Interviewer: The target is human HMCES, a protein that processes abasic sites in DNA: CGRTSCHLPRDVLTRACAYQDRRGQQRLPEWRDPDKYCPSYNKSPQSNSPVLLSRLHFEKDADSSERIIAPMRWGLVPSWFKESDPSKLQFNTTNCRSDTVMEKRSFKVPLGKGRRCVVLADGFYEWQRCQGTNQRQPYFIYFPQIKTEKSGSIGAADSPENWEKVWDNWRLLTMAGIFDCWEPPEGGDVLYSYTIITVDSCKGLSDIHHRMPAILDGEEAVSKWLDFGEVSTQEALKLIHPTENITFHAVSSVVNNSRNNTPECLAPV

The starting binder is a nanobody: EVQLVESGGRLVRTGGSLRLSCAASGLTFSSYAMGWFRQAPGKEREVVAAISRSGGSTWHADFVKGRFTISRDNAKNTVYLQMNSLKPEDTAVYYCAADFGYHLYEDAYDYWGQGTQVTVSS

In silico complex, binder last:
């Protein structure tokens, strides 16, 4: 998983993240660093995307079931990194394989500190390799969406009214992530950055690609992944598995160039 | 000032029982998950048991499962380790530790007690 869409305006995104705390009270997540949120149909590594994490990471007496939403850099920068420029990191931290997460120090250490997050997206892109050719077919992959008589088609989101029919009630993809906090050696703000955990693809996606992000399907899974005050690393890792509750459609090659940020990136072809 | 004070360590015979206590002060105890660790001479410190902030989740290492039980009393700011069917290999210094997160290894814990010696004779 190396490309996502996360294009919703902040207010729409926040409403889509409504949740219940441990006492059953309906809440919206509280933003941190909202100005760093950069919506786009075409997000790539090193860009910022919003994640959910427990309020307990920021407030010692907080209820660990309460959620913060914050933009973080895609591509985990370990706390021990010594260069001044994160782009100089000599290994790829865009993804973290679930079968080796406890063997890789860059991921094991923050995971052991309870630094779990939920990475938010409209959906993700994968490229299917065709036999006997160098051509690749991109697909947009996302949760099945509830259809109503007022529902719009993804390809018909050209106007505010049509956009709203598709996206106002969109179910965001919720992926399991690990984050870390890096203090630049020359000073400045702490850098929060994340990796997406990956697993073997489910049967429904295996013809497209052999790996998929670890998807947290439903509020129970999301709550348990986030709640490092009540859920141990070992219990949390039981949530990491493929899911068949996923759908997809082919998209045009417009998405191939990461500079393209238009609805055409995810429109069905 | 945060203090964690273990007590109850002593010499016991194989097959005996012992209850360790760890009294906490200088923190809001109900906000902290707790763990018990042990270190035998010449060995690395290892996690024995852990308990979540609420006490709703507990974990025990396989080498003590069925013999040791972690519990907490938030009204008394105390975490316990009930140790039954003790074996000579349980001989170690036992430490309690505290952190906001429910963790299973030592690097994640912010606060540590001084330790209490448990010795199991044959």
């Amino acid at each position: 998983c190396g490309r996502t869409s996360c294009h919703l305006p902040r207010d729409v995104l926040t409403r889509a993240c409504a949740y219940q705390d441990r006492r059953g009270q309906q809440r919206l997540p509280e933003w941190r660093d909202p100005d760093k949120y950069c919506p786009s149909y075409n997000k790539s590594p090193q860009s910022n995307s919003p994640v959910l994490l427990s309020r307990l990471h920021f407030e010692k007496d907080a209820d660990s079931s309460e959620r913060i939403i914050a933009p973080m850099r895609w591509g985990l920068v370990p706390s021990w990194f010594k260069e001044s420029d994160p782009s100089k990191l000599q290994f790829n931290t865009t993804n973290c394989r679930s079968d080796t997460v406890m063997e890789k120090r860059s991921f094991k250490v923050p995971l052991g500190k309870g630094r779990r997050c939920v990475v938010l997206a409209d959906g993700f892109y994968e490229w299917q390799r065709c036999q006997g050719t160098n051509q690749r077919q991109p697909y947009f992959i996302y949760f099945p969406q509830i259809k109503t008589e007022k529902s719009g088609s993804i390809g018909a989101a050209d106007s505010p009214e049509n956009w709203e029919k598709v996206w106002d009630n969109w179910r965001l993809l919720t992926m399991a992530g690990i984050f870390d906090c890096w203090e630049p050696p020359e000073g400045g703000d702490v850098l929060y950055s994340y990796t997406i955990i990956t697993v073997d693809s489910c049967k429904g996606l295996s013809d497209i690609h052999h790996r998929m992000p670890a998807i947290l399907d439903g509020e129970e899974a999301v709550s348990k992944w986030l709640d490092f005050g009540e859920v141990s690393t070992q219990e949390a890792l039981k949530l990491i598995h493929p899911t068949e509750n996923i759908t997809f459609h082919a998209v045009s090659s417009v998405v191939n160039n990461s500079r393209n940020n238009t609805p055409e990136c995810l429109a069905p072809v | 000032e945060v203090q964690l004070v273990e007590s109850g360590g002593r010499l016991v015979r194989t097959g005996g029982s012992l209850r360790l206590s760890c009294a906490a002060s200088g923190l809001t105890f109900s906000s902290y998950a707790m763990g018990w660790f042990r270190q035998a001479p010449g060995k690395e410190r290892e996690v024995v048991a852990a308990i979540s902030r609420s006490g709703g989740s507990t974990w025990h290492a396989d080498f003590v499962k069925g013999r040791f039980t972690i519990s907490r009393d938030n009204a008394k700011n105390t975490v316990y380790l009930q140790m039954n069917s003790l074996k000579p290999e349980d001989t170690a210094v036992y430490y309690c530790a505290a952190d906001f997160g429910y963790h299973l290894y030592e690097d994640a814990y912010d606060y540590w007690g001084q330790g209490t010696q448990v010795t199991v004779s044959s």

Which part of the target are we looking at?

Designer: The site combines helical residues L56, M102, K108, L111 to K113, T233 and Q234 with loop residues K60 to S64, G114 and F228 to S232. Numbering is sequential along each chain, not an antibody scheme. All structures and outcomes here come from computational prediction, and none is measured in an assay.

Interviewer: What happens with D99S, Y105T and E106P, all in the binder's CDR3?

Designer: Predicted binding stays equally poor. Neither this design nor the starting nanobody can be placed reliably on the target, so there are no contacts to compare. The start remains the current lead.

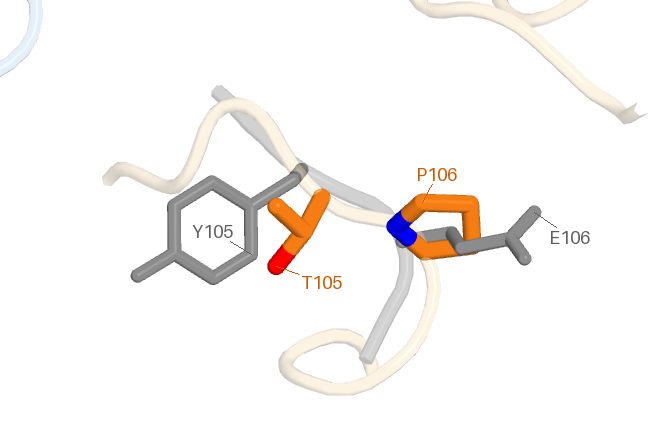
Y105T and E106P, with the old binder laid onto the new pose, old side chains gray and new ones orange; target residues, blue in close-ups, are too distant to be drawn here. Throughout, dashed lines are the polar contacts of just the one model drawn; the text follows the consensus of the predictions, so the two can differ.

Interviewer: And F100W together with Y105T?

Designer: The modelled interface improves slightly, and this becomes the current lead. CDR3 gains a larger aromatic ring at 100 and loses one at 105. The pose is still uncertain, so I can't credit either mutation or any contact.

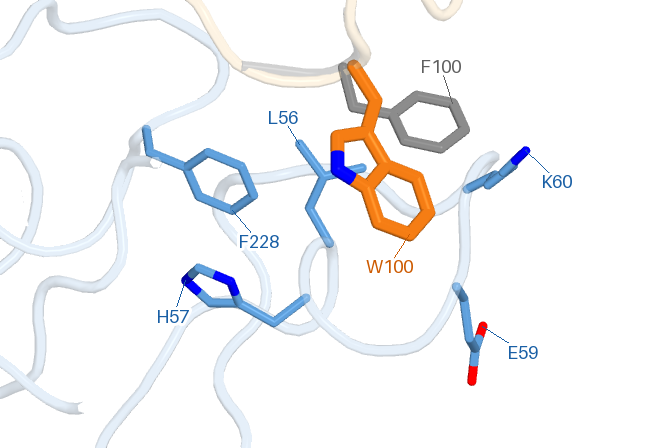
F100W, shown with target residues L56, H57, E59, K60 and F228.

Interviewer: What does D110E do, near the end of CDR3?

Designer: Predicted binding is much stronger, and the mutation is carried forward. The nanobody now adopts a well-defined pose. Glutamate keeps the negative charge and adds one methylene, yet it makes no consistent contact with the target, so direct contacts don't explain the gain.

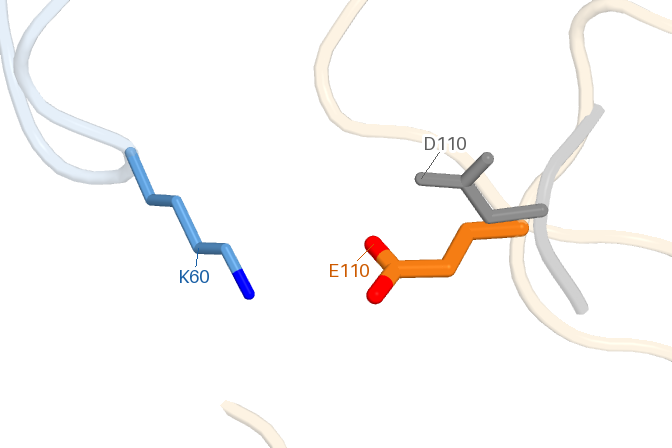
D110E, shown with target residue K60.

Interviewer: Suppose S52K in CDR2 comes with W100I, G101L, Y102I and A108W in CDR3.

Designer: That set is predicted to be very damaging, and the current lead stays. In the lead, binder S52 hydrogen-bonds to target E230, and W100 rests against target L56 and K60. Binder Y102 lies along target G229 to S232, its backbone bonded to that of F228. Binder G101 grazes target F228, and A108 grazes target G112 and K113. The mutant has no dependable pose. Lost aromatic surface or crowding at the small residues could be responsible, but the five mutations can't be separated.

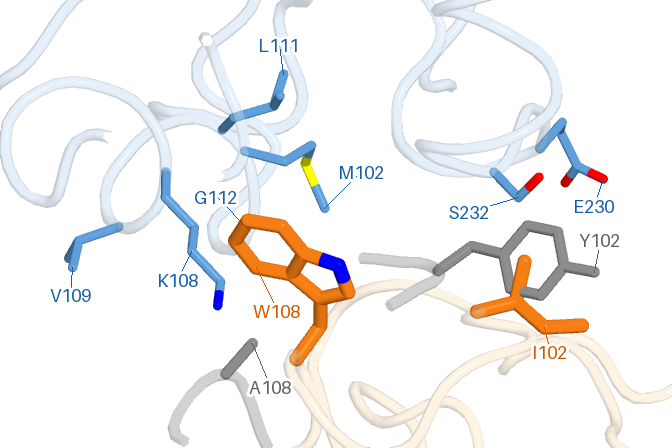
Y102I and A108W, shown with target residues including M102, K108, G112, E230 and S232.

Interviewer: How about H103S with E110D, both in CDR3?

Designer: The modelled interaction gets much weaker, so neither is kept. Binder H103 hydrogen-bonds to the backbone of target G112 and leans on K113, whereas the shorter serine only sits against G112. The pose shifts: CDR3 picks up contacts with target F228, T233 and Q234, but binder R53 and S54 lose hydrogen bonds to target A62, G229 and E230. Position 110 still has no lasting contact, though undoing the earlier mutation may contribute.

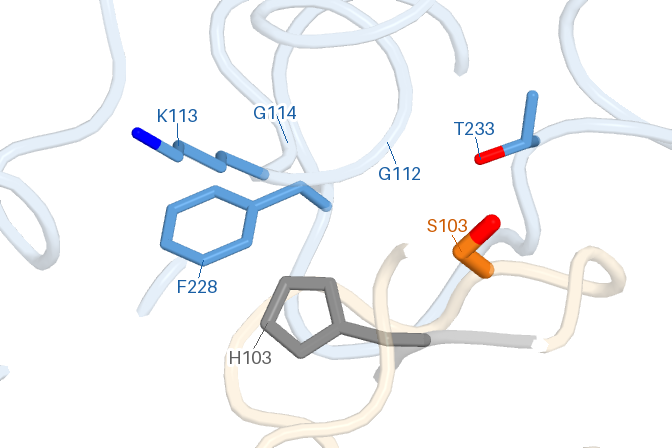
H103S, shown with target residues G112, K113, G114, F228 and T233.

Interviewer: What about changing all three loops, with S31H, S54Y, W59L, W100V and Y102H?

Designer: Predicted binding is far weaker, and the current lead is unchanged. In the lead, binder S31 in CDR1 hydrogen-bonds to target D61, while S54 and W59 in CDR2 bond to target E230 and Q234 respectively. Small hydroxyl groups suit those acidic partners. This design replaces all three residues, shrinks two packing rings in CDR3, and no longer settles into a reliable pose. No single mutation can be blamed.

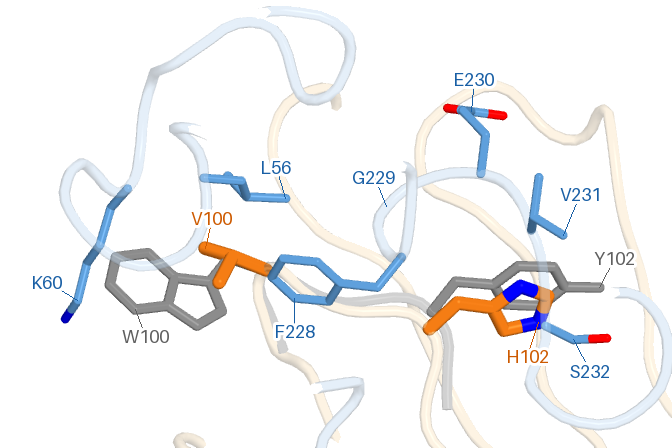
Y102H and W100V, shown with target residues L56, K60 and F228 to S232.

Interviewer: What if W100F and E110D restore two starting residues?

Designer: The modelled interface deteriorates sharply, and the pair is dropped. Tryptophan covers target L56 and K60, while the smaller phenylalanine reaches only K60. Binder W59 loses its bond to target Q234, and Y102 its packing against target G229, although L104 now meets target Q234. Position 110 again has no persistent partner, and either mutation could account for the decline.

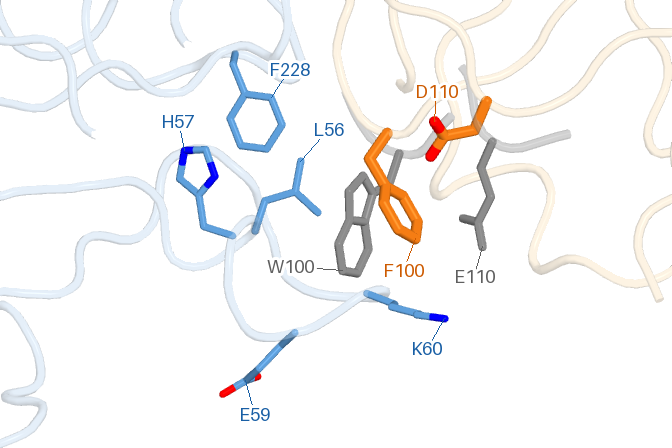
W100F and E110D, shown with target residues L56, H57, E59, K60 and F228.

Interviewer: And D99T alongside W100F and E110D?

Designer: This is also predicted to impair binding severely, so the current lead holds. Neither aspartate nor threonine at 99 engages the target consistently, nor does residue 110. Binder F100 now lies against target L56 and F228. CDR3 adds contacts with target G112, T233 and Q234, but binder S31, R53 and W59 each lose a hydrogen bond. New contacts alone don't guarantee a better prediction.

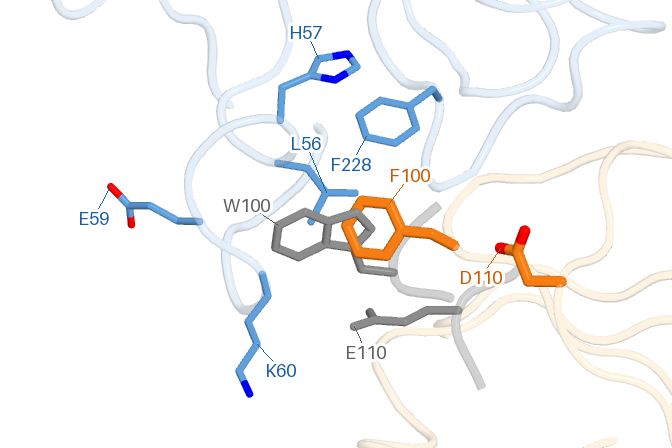
W100F and E110D in the design containing D99T, shown with target residues L56, H57, E59, K60 and F228.

Interviewer: Take S30N in CDR1, with D99N, W100F, T105E and E110D. How does that fare?

Designer: The combination is predicted to be advantageous, and it becomes the current lead. Binder N99 hydrogen-bonds to the backbone of target G112; its amide can donate a hydrogen bond, which a charged aspartate can't. Where binder T105 only brushes target G112, E105 forms a salt bridge with target K108. Binder N30 just reaches target D61, F100 sits against target L56 and F228, and D110 stays unengaged. Elsewhere, binder Y102 gains a backbone bond to target T233, S31 switches from target D61 to K60, and binder S57 and W59 lose bonds.

Since W100F with E110D fares badly as a pair, the other three mutations together appear to make the difference.

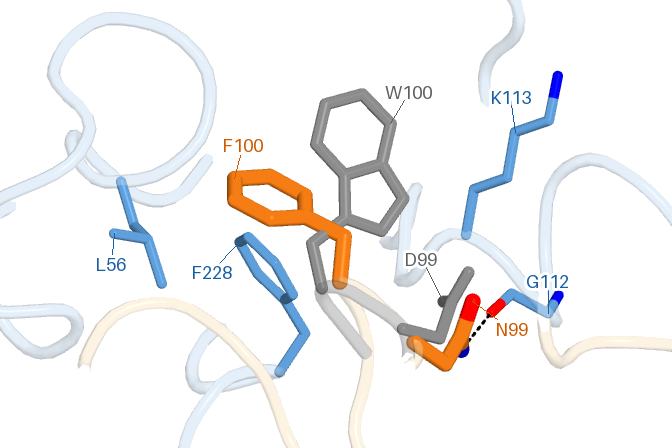
W100F and D99N, with the old binder laid onto the new pose, shown with target residues L56, G112, K113 and F228.

Interviewer: What does Y102H do on its own?

Designer: It makes predicted binding much weaker, so tyrosine stays. Histidine keeps the backbone-to-backbone bonds with target F228 and T233 and still lies along E230 to S232, but a further hydrogen bond to T233 disappears. Binder R53 also comes near target R22, a like charge, while binder S57 and F100 gain contacts. These modest changes explain the large drop only partly. My inference is that tyrosine's bigger ring covers this loop better.

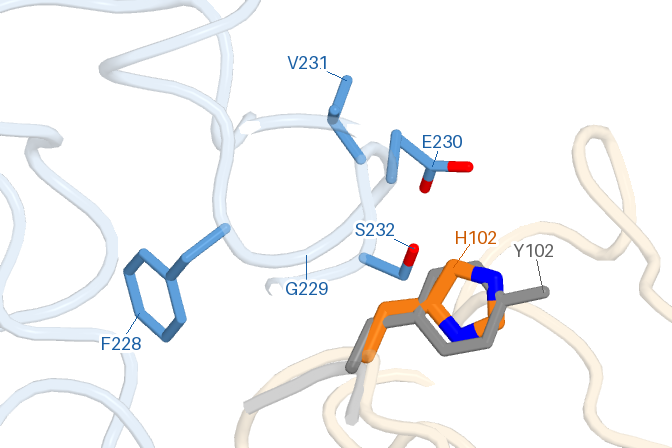
Y102H, shown with target residues F228, G229, E230, V231 and S232.

Interviewer: And F100S?

Designer: The modelled interaction gets weaker, and phenylalanine is retained. Its ring nestles against the hydrophobic target residues L56 and F228, whereas serine merely skims K113 and F228. Binder R53 also loses its bond to target A62, while S57 gains one to target E230. Lost nonpolar packing is the likely cause.

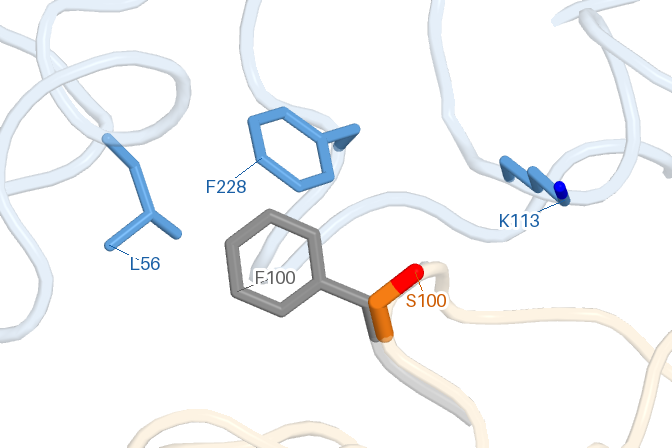
F100S, shown with target residues L56, K113 and F228.

Interviewer: What comes of L27F in CDR1, plus G101A and E105D in CDR3?

Designer: Together they are predicted to improve binding, and all three join the current lead. Alanine's methyl group turns glycine's glancing contacts into packing against target K113 and F228, and may also stiffen the loop. The shorter D105 gives up the salt bridge to target K108 and only brushes target M102 and Q234. Residue 27 has no stable target contact in either form. G101A is a plausible contributor, but no design isolates it.

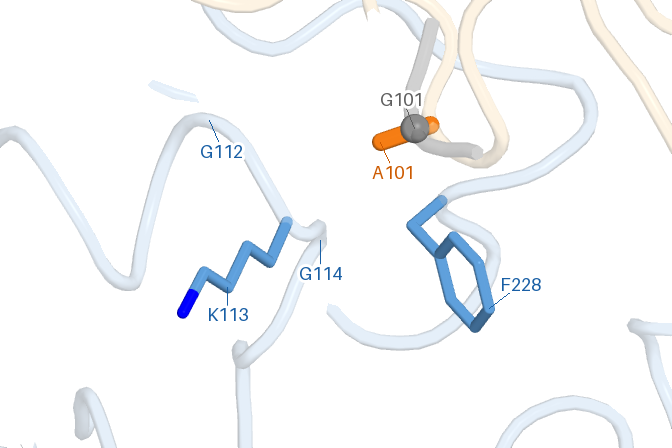
G101A, shown with target residues G112, K113, G114 and F228.

Interviewer: How does F100Y compare?

Designer: It is predicted to be tolerated, with essentially no change, so the current lead keeps F100. Both rings contact target L56, K60 and F228. Tyrosine adds a hydrogen bond to the backbone of target L56, and binder R53 gains one to that of target K60. The cost of taking those polar groups out of water may cancel the benefit.

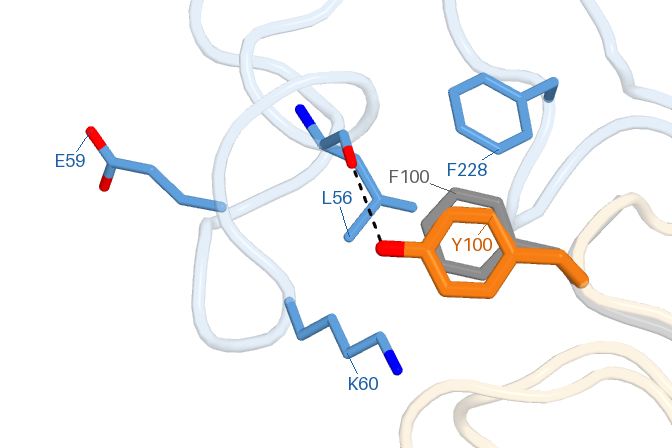
F100Y, shown with target residues L56, E59, K60 and F228.

Interviewer: And F100Y combined with F27L and D105T?

Designer: Predicted binding is slightly weaker, and these aren't adopted. Binder Y100 again bonds to target L56 and packs against it and F228, though no longer against K60. Binder T105 has only a faint contact with target Q234, L27 has no regular partner, and L104 gains packing against target S232. Because F100Y alone is neutral, the dip probably involves position 27 or 105, but the contacts don't settle which.

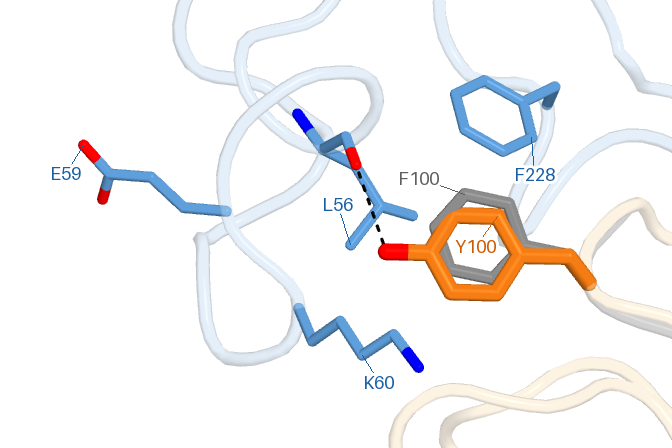
F100Y in the design containing F27L and D105T, shown with target residues L56, E59, K60 and F228.

Interviewer: Which design is best overall?

Designer: The one that differs from the start by L27F, S30N, D99N, G101A and Y105D. Its predicted binding is far stronger than the start's, and its interface is modelled with confidence. Its sequence is: EVQLVESGGRLVRTGGSLRLSCAASGFTFNSYAMGWFRQAPGKEREVVAAISRSGGSTWHADFVKGRFTISRDNAKNTVYLQMNSLKPEDTAVYYCAANFAYHLDEDAYDYWGQGTQVTVSS

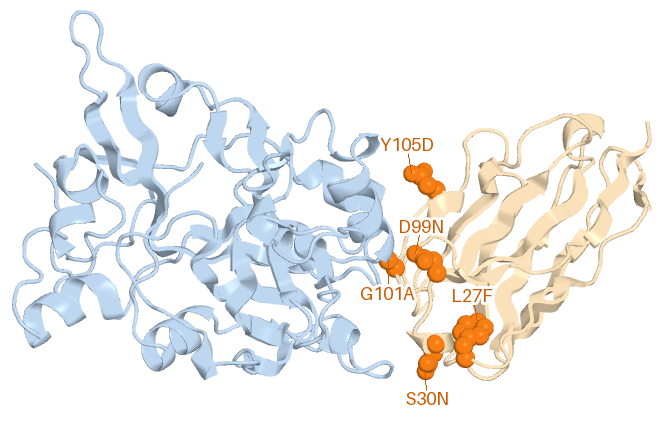
The whole final complex, with the target pale blue, the binder pale orange and side chains that differ from the start as orange spheres.

Interviewer: So what does this target want from a binder?

Designer: The predictions favor a CDR3 that combines aromatic packing with backbone hydrogen bonds. At binder position 100, they favor phenylalanine or tyrosine against target L56, K60 and F228. At 102 they favor tyrosine, lying along target E230 to S232 and bonded to the backbones of F228 and T233.

Support for the other positions is less direct, coming from combined mutations and the final model. Binder N99 offers an amide to target G112, and A101 a small nonpolar group to target K113 and F228. Binder H103 and L104 hold target T233 and Q234, binder D107 makes the salt bridge to target K108, and binder A108 sits against target G112. In CDR2, the small hydroxyl residues S52 and S54 bond to target E230, and R53 bonds to the backbones of target A62 and G229. In CDR1, S31 bonds to the backbone of target K60.

The predictions disfavor serine at 100, histidine at 102, and sweeping changes that put bulky residues at small contact positions while shrinking those two rings.